The starting design is a nanobody (VHH) of 121 residues, set against a CENP-V/GFA domain-containing protein from Glomerellales.

Target sequence, possibly a single domain: MAISSCLCQALKIKIPGRPMAAALCHCSDCRKISGGAFGFNWVVALKDVEITGIPKTFSTTANSGNTVTSHFCNNCGVTLWRDGPASDGLMYLKAGTLDDFNDQKSVTPMAEIFVSKRLSWLGPVPGAAQKLEMK

Starting nanobody: QVQLVETGGGLVQPGGSLRLSCAASGFTFSDYDFGWARQVPGKGLEWVSYIRYNGLRMYQDSVKGRFTISRDNAKSTVYLQMNSLKPEDTAVYYCATRNARIPGPIDSESWGQGTQVTVSS

A model of the two together, with the target as the first chain:
Amino acid sequence: MAISSCLCQALKIKIPGRPMAAALCHCSDCRKISGGAFGFNWVVALKDVEITGIPKTFSTTANSGNTVTSHFCNNCGVTLWRDGPASDGLMYLKAGTLDDFNDQKSVTPMAEIFVSKRLSWLGPVPGAAQKLEMK
Amino acid sequence: QVQLVETGGGLVQPGGSLRLSCAASGFTFSDYDFGWARQVPGKGLEWVSYIRYNGLRMYQDSVKGRFTISRDNAKSTVYLQMNSLKPEDTAVYYCATRNARIPGPIDSESWGQGTQVTVSS
């Protein structure tokens, strides 16, 4: 099991120690949400998670027309995950929020999405599929 | 028109139990998320528990293991089973809902009128 948490510890998620998938996302939404050069997501099944605390949410419409909801701590502002009806049963966890995220259990991204938006000073992750959009 | 009616509040001794109900009408119940928030004397309004349209349940740390949220889509009703009640659980409890399938601003929930829960000897 692995634990993800916000800075103030009011919001915690217990998850499997390995994701179903791991990917980088170069879209502008993921950069804004992470505050970094890209988003780093673990895909996990909602049935396999245990959440303590109640996040604040913000919902937007993706290019597909589907609602995507960000879940963040109302005290310290950290966004832990996103989900929505189009990804039924899945959580897109922000992997950078994992407490003991170290080399022993790190998962190399299997894919990068929205790669046309990758900042030019970043190289592709070796071995990761390079996708223009979500697929 | 979204309508929420809370019932089940009352006076209970410490260690006791209560079951709150929130009857919902005026919308497609299965598209909505529901939550319970409480107004504790001397504190602001705080979320206690939340249940998503898909059944994902969430709890504030102070009630986890004592309270259980559930929904019955056939009866358009949300429940909060409150066990092992403590004096600090004394509050007005409000049911709230939002449409999970439509984007909206933060704090876009519709609220019921509340039901008083008092835990006292």

Every structure and every effect on binding here is computed by a prediction model, and none is measured. Numbering runs sequentially along each chain, without an antibody scheme. Target residues are marked as such, and all others are the binder's.

The nanobody lies along the target's strands. In CDR2, R52 hydrogen-bonds to target H71 and forms a salt bridge with target D83, L56 and M58 rest on target I51, and Y59 pairs its backbone with target G53. From the framework, W47 covers target I54, while D61 and K64 meet target T52 and K64 pairs with target E50. CDR3 follows target K56 to T60 and reaches target T67 and P85. This design is the first reference, and each new design is built on the reference of the moment.

P103T+P105Q replaces two CDR3 prolines, of which P103 rests on target T60 and P105 has no steady contact. When introduced into this binder, the pair improves predicted binding and becomes the reference. T103 lies against target S59 and T60, and Q105 grazes target T57 to S59. G104 and D107 gain backbone hydrogen bonds with target S59 and T57 respectively, though R98 loses its bond to target S59. Proline restricts the backbone and has no amide hydrogen, so removing two may let the loop pair with the target strand.

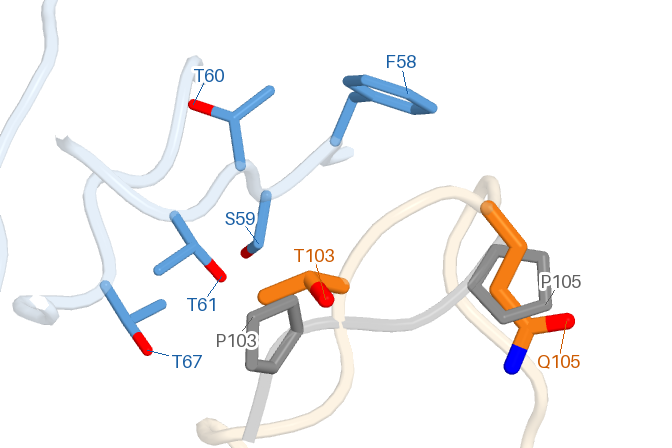
P103T+P105Q near target F58, S59, T60, T61 and T67, with old side chains gray, new ones orange and target residues blue. The close-ups each come from a single predicted structure, whose polar contacts are dashed; the text counts only contacts that most of the models share.

A100S+D107L changes CDR3, where A100 brushes target T67 and D107 has a salt bridge to target K56 and hydrogen bonds to target T57. Per the model, it probably impairs recognition of the target. Neither new residue holds a contact, and T103 and G104 lose theirs. Leucine cannot replace the carboxylate, which may help anchor the loop, although A100S could contribute.

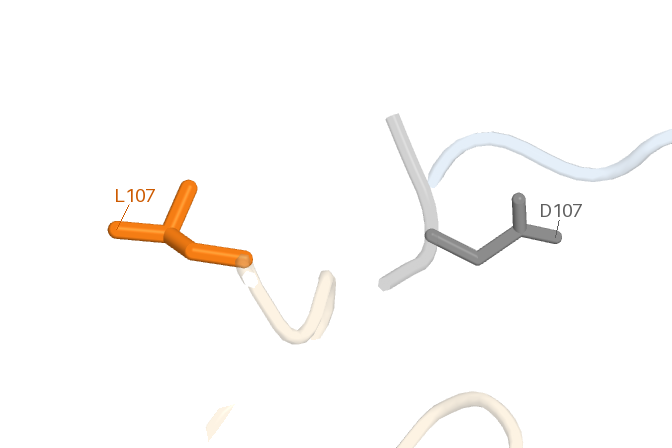
D107L, with the old binder laid onto the new pose and no target residue close enough to draw.

R52L+L56V alters CDR2, where R52 engages target H71 and D83 and L56 touches target L46 and I51. Once it is made, the modelled interaction is undermined. L52 only skims its former partners, and V56 keeps target L46 but not I51. The lost charge pair and the shorter hydrophobic reach are both plausible causes.

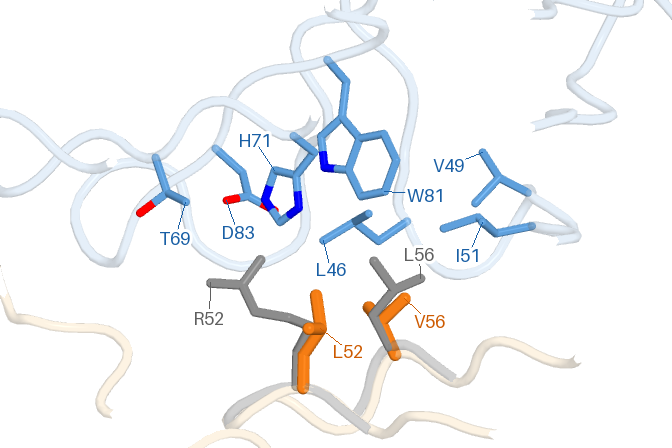
R52L+L56V among target L46, I51, H71, W81 and D83.

L56F+D107I replaces the leucine on target L46 and I51 and the aspartate on target K56 and T57. Its predicted binding is a large regression from the reference. The model finds no reliable placement for this binder, so new contacts cannot be read. The ring may crowd its site, or losing the aspartate may release CDR3.

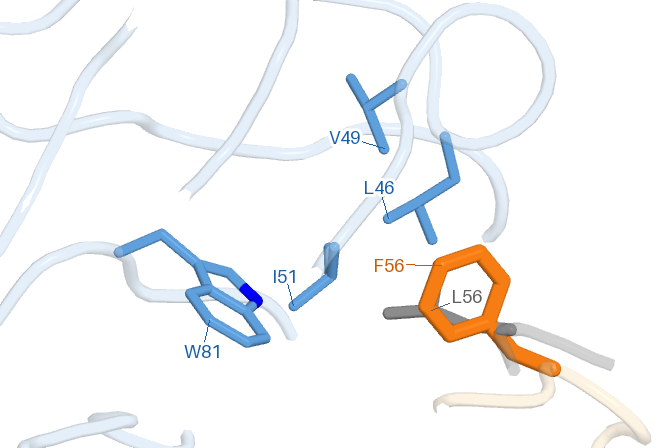
L56F beside target L46, V49, I51 and W81.

Y53V shrinks a CDR2 tyrosine that lightly touches target G84 and P85. The variant shows reduced predicted binding. V53 makes no steady contact, and no other contact changes. Even light cover from a ring seems useful here, though the tyrosine may also support the binder's own loops.

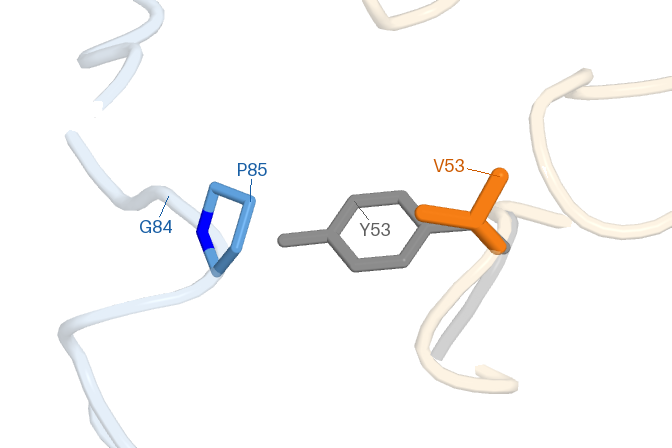
Y53V near target G84 and P85.

Y53Q+T103G changes that tyrosine along with the threonine lying on target S59 and T60. Modelled binding by this variant trails the reference by a wide margin. Q53 has no steady partner, G103 just reaches target S59, and D107 loses its hydrogen bonds to target T57. Glycine removes packing and adds flexibility, which may compound the loss of the ring.

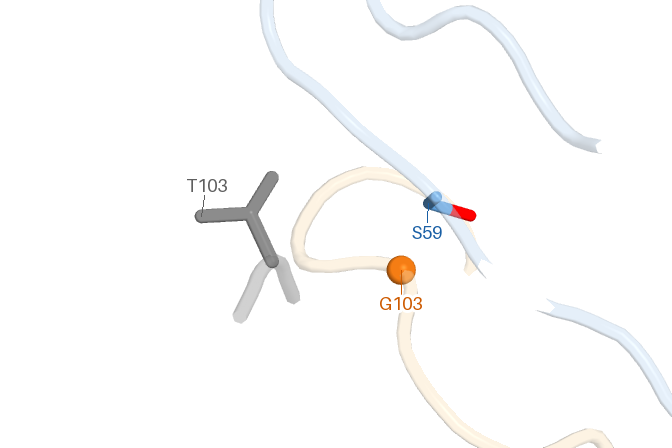
T103G near target S59, with the old binder laid onto the new pose.

Y53F+D107T removes the hydroxyl from the ring near target G84 and P85 and replaces the aspartate on target K56 and T57. In this binder, the pair impairs predicted binding. F53 sits more fully on target G84 and P85, but T107 retains only a faint touch on target K56. The missing salt bridge and hydrogen bonds are the likelier cause, though the hydroxyl may matter too.

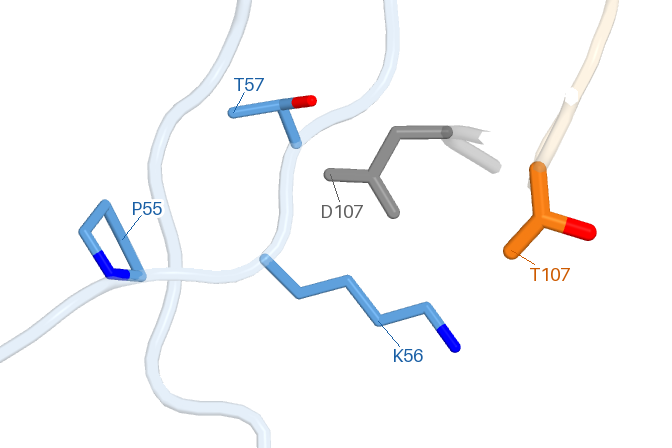
D107T near target P55, K56 and T57.

R52K swaps the basic residue that engages target H71 and D83. Per the model, it probably enhances recognition, and it becomes the reference. K52 keeps both the hydrogen bond and the salt bridge, so the contacts do not explain the gain. Given the earlier leucine design, a positive charge appears useful here, and the slimmer lysine may fit more easily.

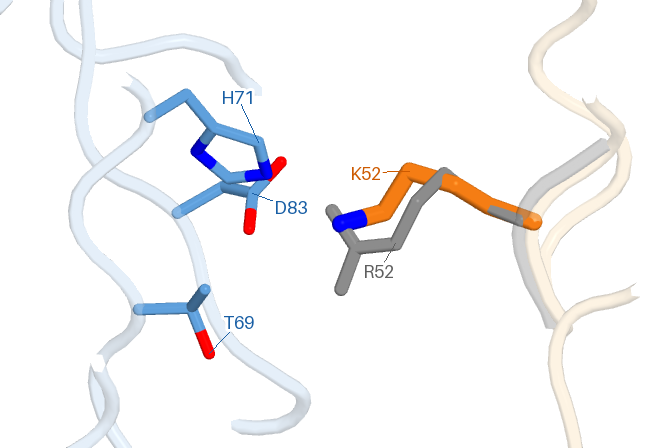
R52K beside target T69, H71 and D83.

D107Y changes only the aspartate that engages target K56 and T57. Once it is made, the predicted interaction is weakened. Y107 finds no steady partner, and I106 loses a contact with target F72. This isolates position 107 and agrees with the leucine, isoleucine and threonine designs: a small acidic group seems best suited to the target's lysine and threonine.

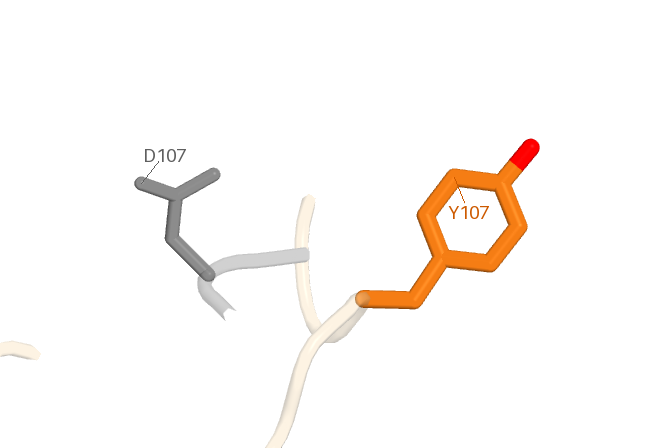
D107Y, with the old binder laid onto the new pose and no target residue within drawing range.

R101Y+I102Q changes CDR3 residues that lightly touch target P85 and S59, respectively. The computed result is an improvement on the reference, and both mutations are carried forward. Y101 settles on target P85, Q102 still only grazes target S59, and R98 regains its hydrogen bond to that serine. A few contacts lapse, including the backbone bond from D107 to target T57. Aromatic rings pack well on proline, which may explain the gain, but neither mutation is tested alone.

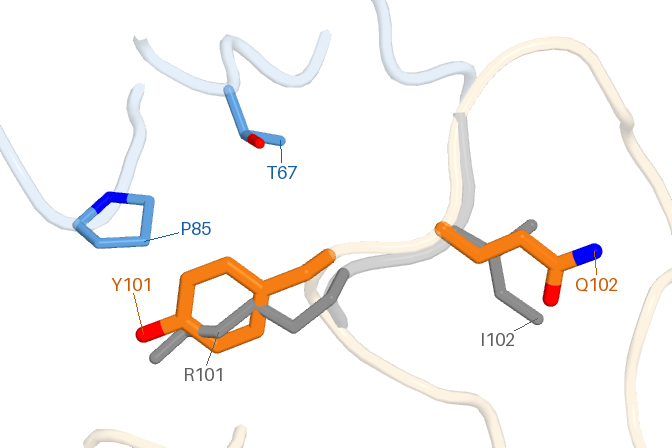
R101Y+I102Q near target T67 and P85.

Y32H changes a CDR1 residue with no steady target contact. The variant shows essentially unchanged predicted binding and is not kept. H32 also stays clear of the target, consistent with a position outside the interface.

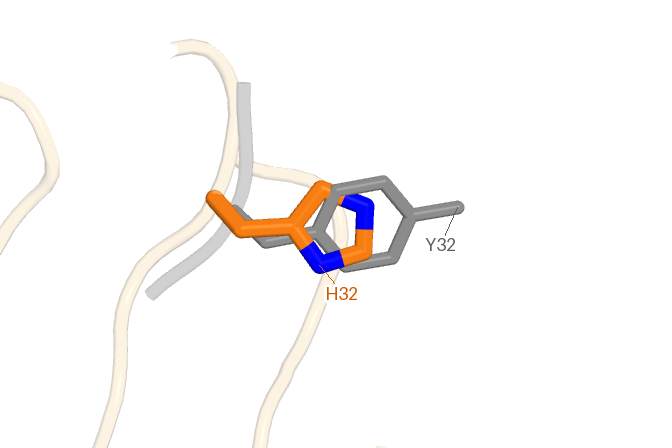
Y32H, with no target residue near enough to be shown.

Q105I replaces a CDR3 glutamine that brushes target T57 and F58. Predicted binding by this variant resembles that of the reference, which stays in place. I105 grazes target F58, and I106 slips off target K56. Position 105 probably touches too lightly for this change in polarity to matter.

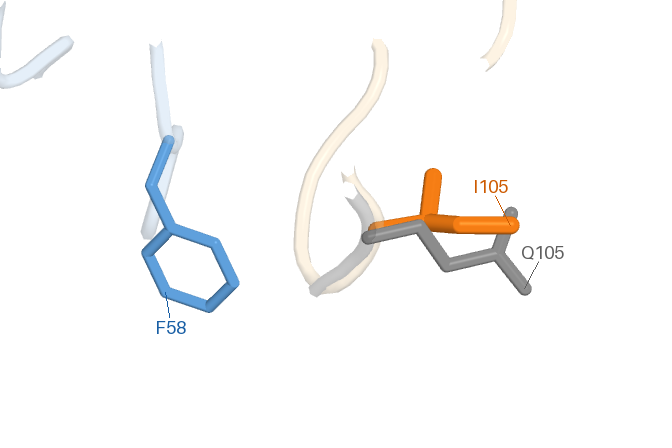
Q105I beside target F58.

Y53F+G104V changes the tyrosine, now resting on target P85, and the glycine whose backbone pairs with target S59. When introduced, the pair impairs modelled binding. F53 keeps its contact, but V104 loses the backbone bond and I106 leaves target K56 and F58. A branched side chain may not fit where glycine brings the backbones together. Y53F is never tested alone, so its share is unknown.

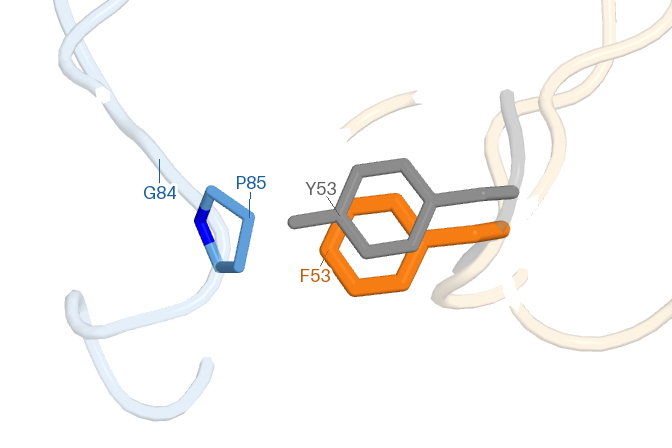
Y53F next to target G84 and P85.

L56S puts a small polar residue in place of the leucine on target I51. Per the model, it probably impairs recognition. S56 no longer reaches target I51 and only brushes target L46. This hydrophobic patch seems to suit leucine's size and shape, which also fits the valine and phenylalanine designs.

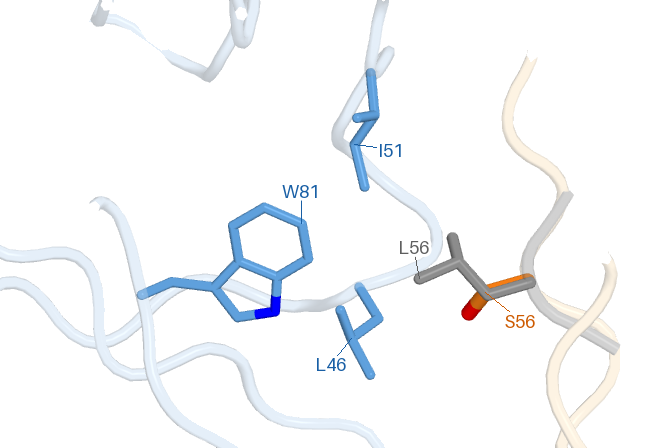
L56S near target L46, I51 and W81.

Y53K+G104D places charges at the ring on target P85 and the glycine paired with target S59. Once it is made, the predicted interaction is severely undermined. No dependable pose emerges, so the contacts offer no explanation. Loss of the ring and crowding of the backbone pairing would each fit the earlier designs.

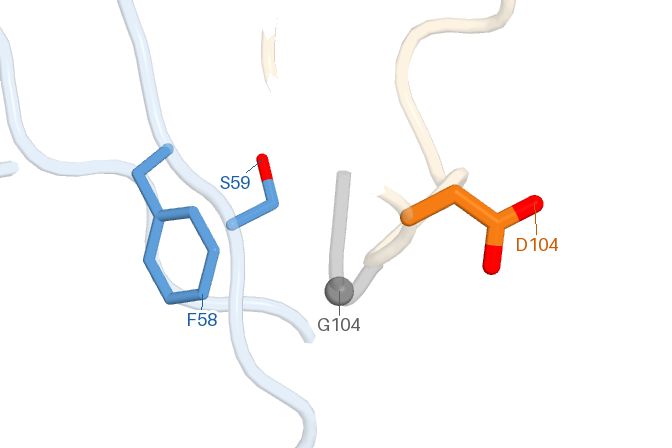
G104D near target F58 and S59.

Q102I+T103P restores two starting residues, where Q102 grazes target S59 and T103 lies on target S59 and T60. The computed result is a steep regression from the reference. I102 skims target S59 and T67, and P103 sits on target T60 and T61. Y50 loses target I54, and I106 loses target F58. Proline may shift the loop along the strand, and both the glycine and proline designs point toward threonine here, though each includes another mutation.

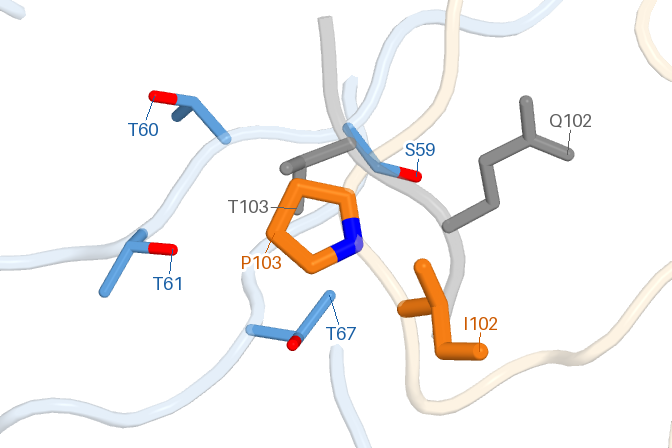
Q102I+T103P along target S59, T60, T61 and T67.

R98W+Y101R replaces the arginine hydrogen-bonded to target S59 and the tyrosine on target P85. The variant shows greatly reduced predicted binding. W98 has no steady contact, while R101 still lies on target P85 and adds a backbone hydrogen bond to target T67. The lost bond to the serine, tryptophan's bulk and the lost tyrosine ring could all contribute.

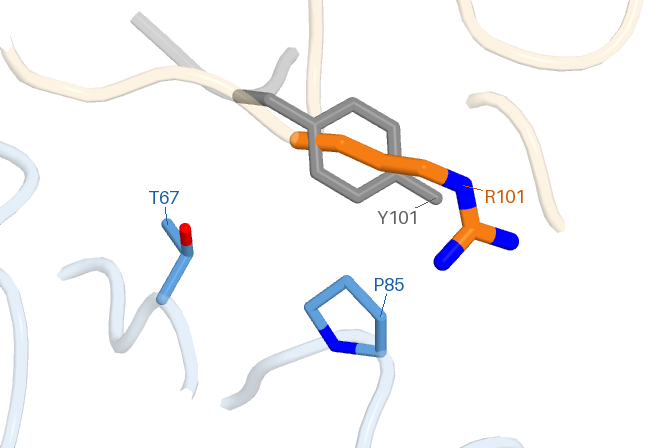
Y101R near target T67 and P85.

M58R+I106V changes the CDR2 methionine on target I51, P55 and W81 and the CDR3 isoleucine on target K56 and F58. Predicted binding by this variant falls far behind the reference. The model cannot place the binder with confidence. Burying a charge in methionine's hydrophobic site is a plausible cause, and the shorter valine may add to it.

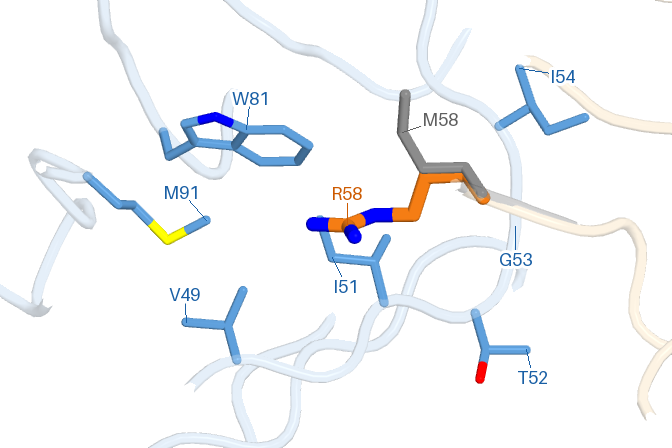
M58R among target I51, I54, W81 and M91, with the variant laid onto the earlier design's pose.

The best design overall is R52K+R101Y+I102Q+P103T+P105Q. Its predicted binding is far better than that of the start, and its interface is modelled with confidence.

Final sequence: QVQLVETGGGLVQPGGSLRLSCAASGFTFSDYDFGWARQVPGKGLEWVSYIKYNGLRMYQDSVKGRFTISRDNAKSTVYLQMNSLKPEDTAVYYCATRNAYQTGQIDSESWGQGTQVTVSS

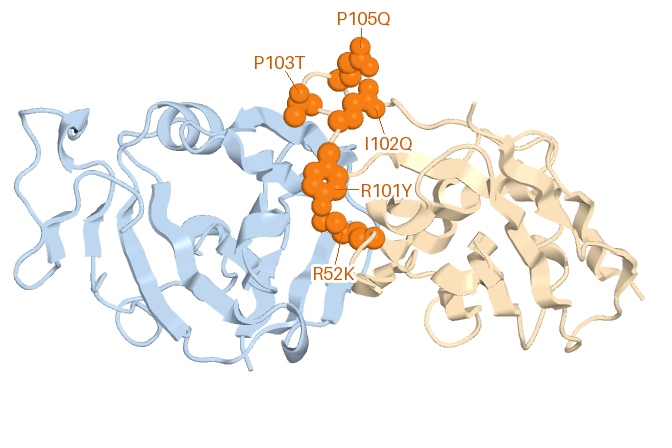
The whole final complex, with the target pale blue, the binder pale orange and side chains that differ from the start as orange spheres.

Against this target, the predictions favor a charged partner at each of two sites: lysine at 52 for target D83 and H71, and aspartate at 107 for target K56. Between them they favor hydrophobic cover, with L56 and M58 on the patch around target I51, and I106 on target K56 and F58. Tyrosines at 53 and 101 suit target P85. Along target S59 and T60, the preferred CDR3 has R98, T103 and a glycine at 104 that pairs backbone to backbone. W47, Y50, Y59, D61 and K64 hold target E50 to I54 in the final model but are never varied, while positions 32 and 105 tolerate the swaps tried on them in the best design.

The clearest things to avoid, each predicted from a single mutation, are valine at 53, serine at 56 and tyrosine at 107. With less certainty, since the evidence comes from paired mutations, the predictions also disfavor other uncharged residues at 107, leucine at 52, a charge at 58, tryptophan at 98, proline or glycine at 103, and a side chain at 104.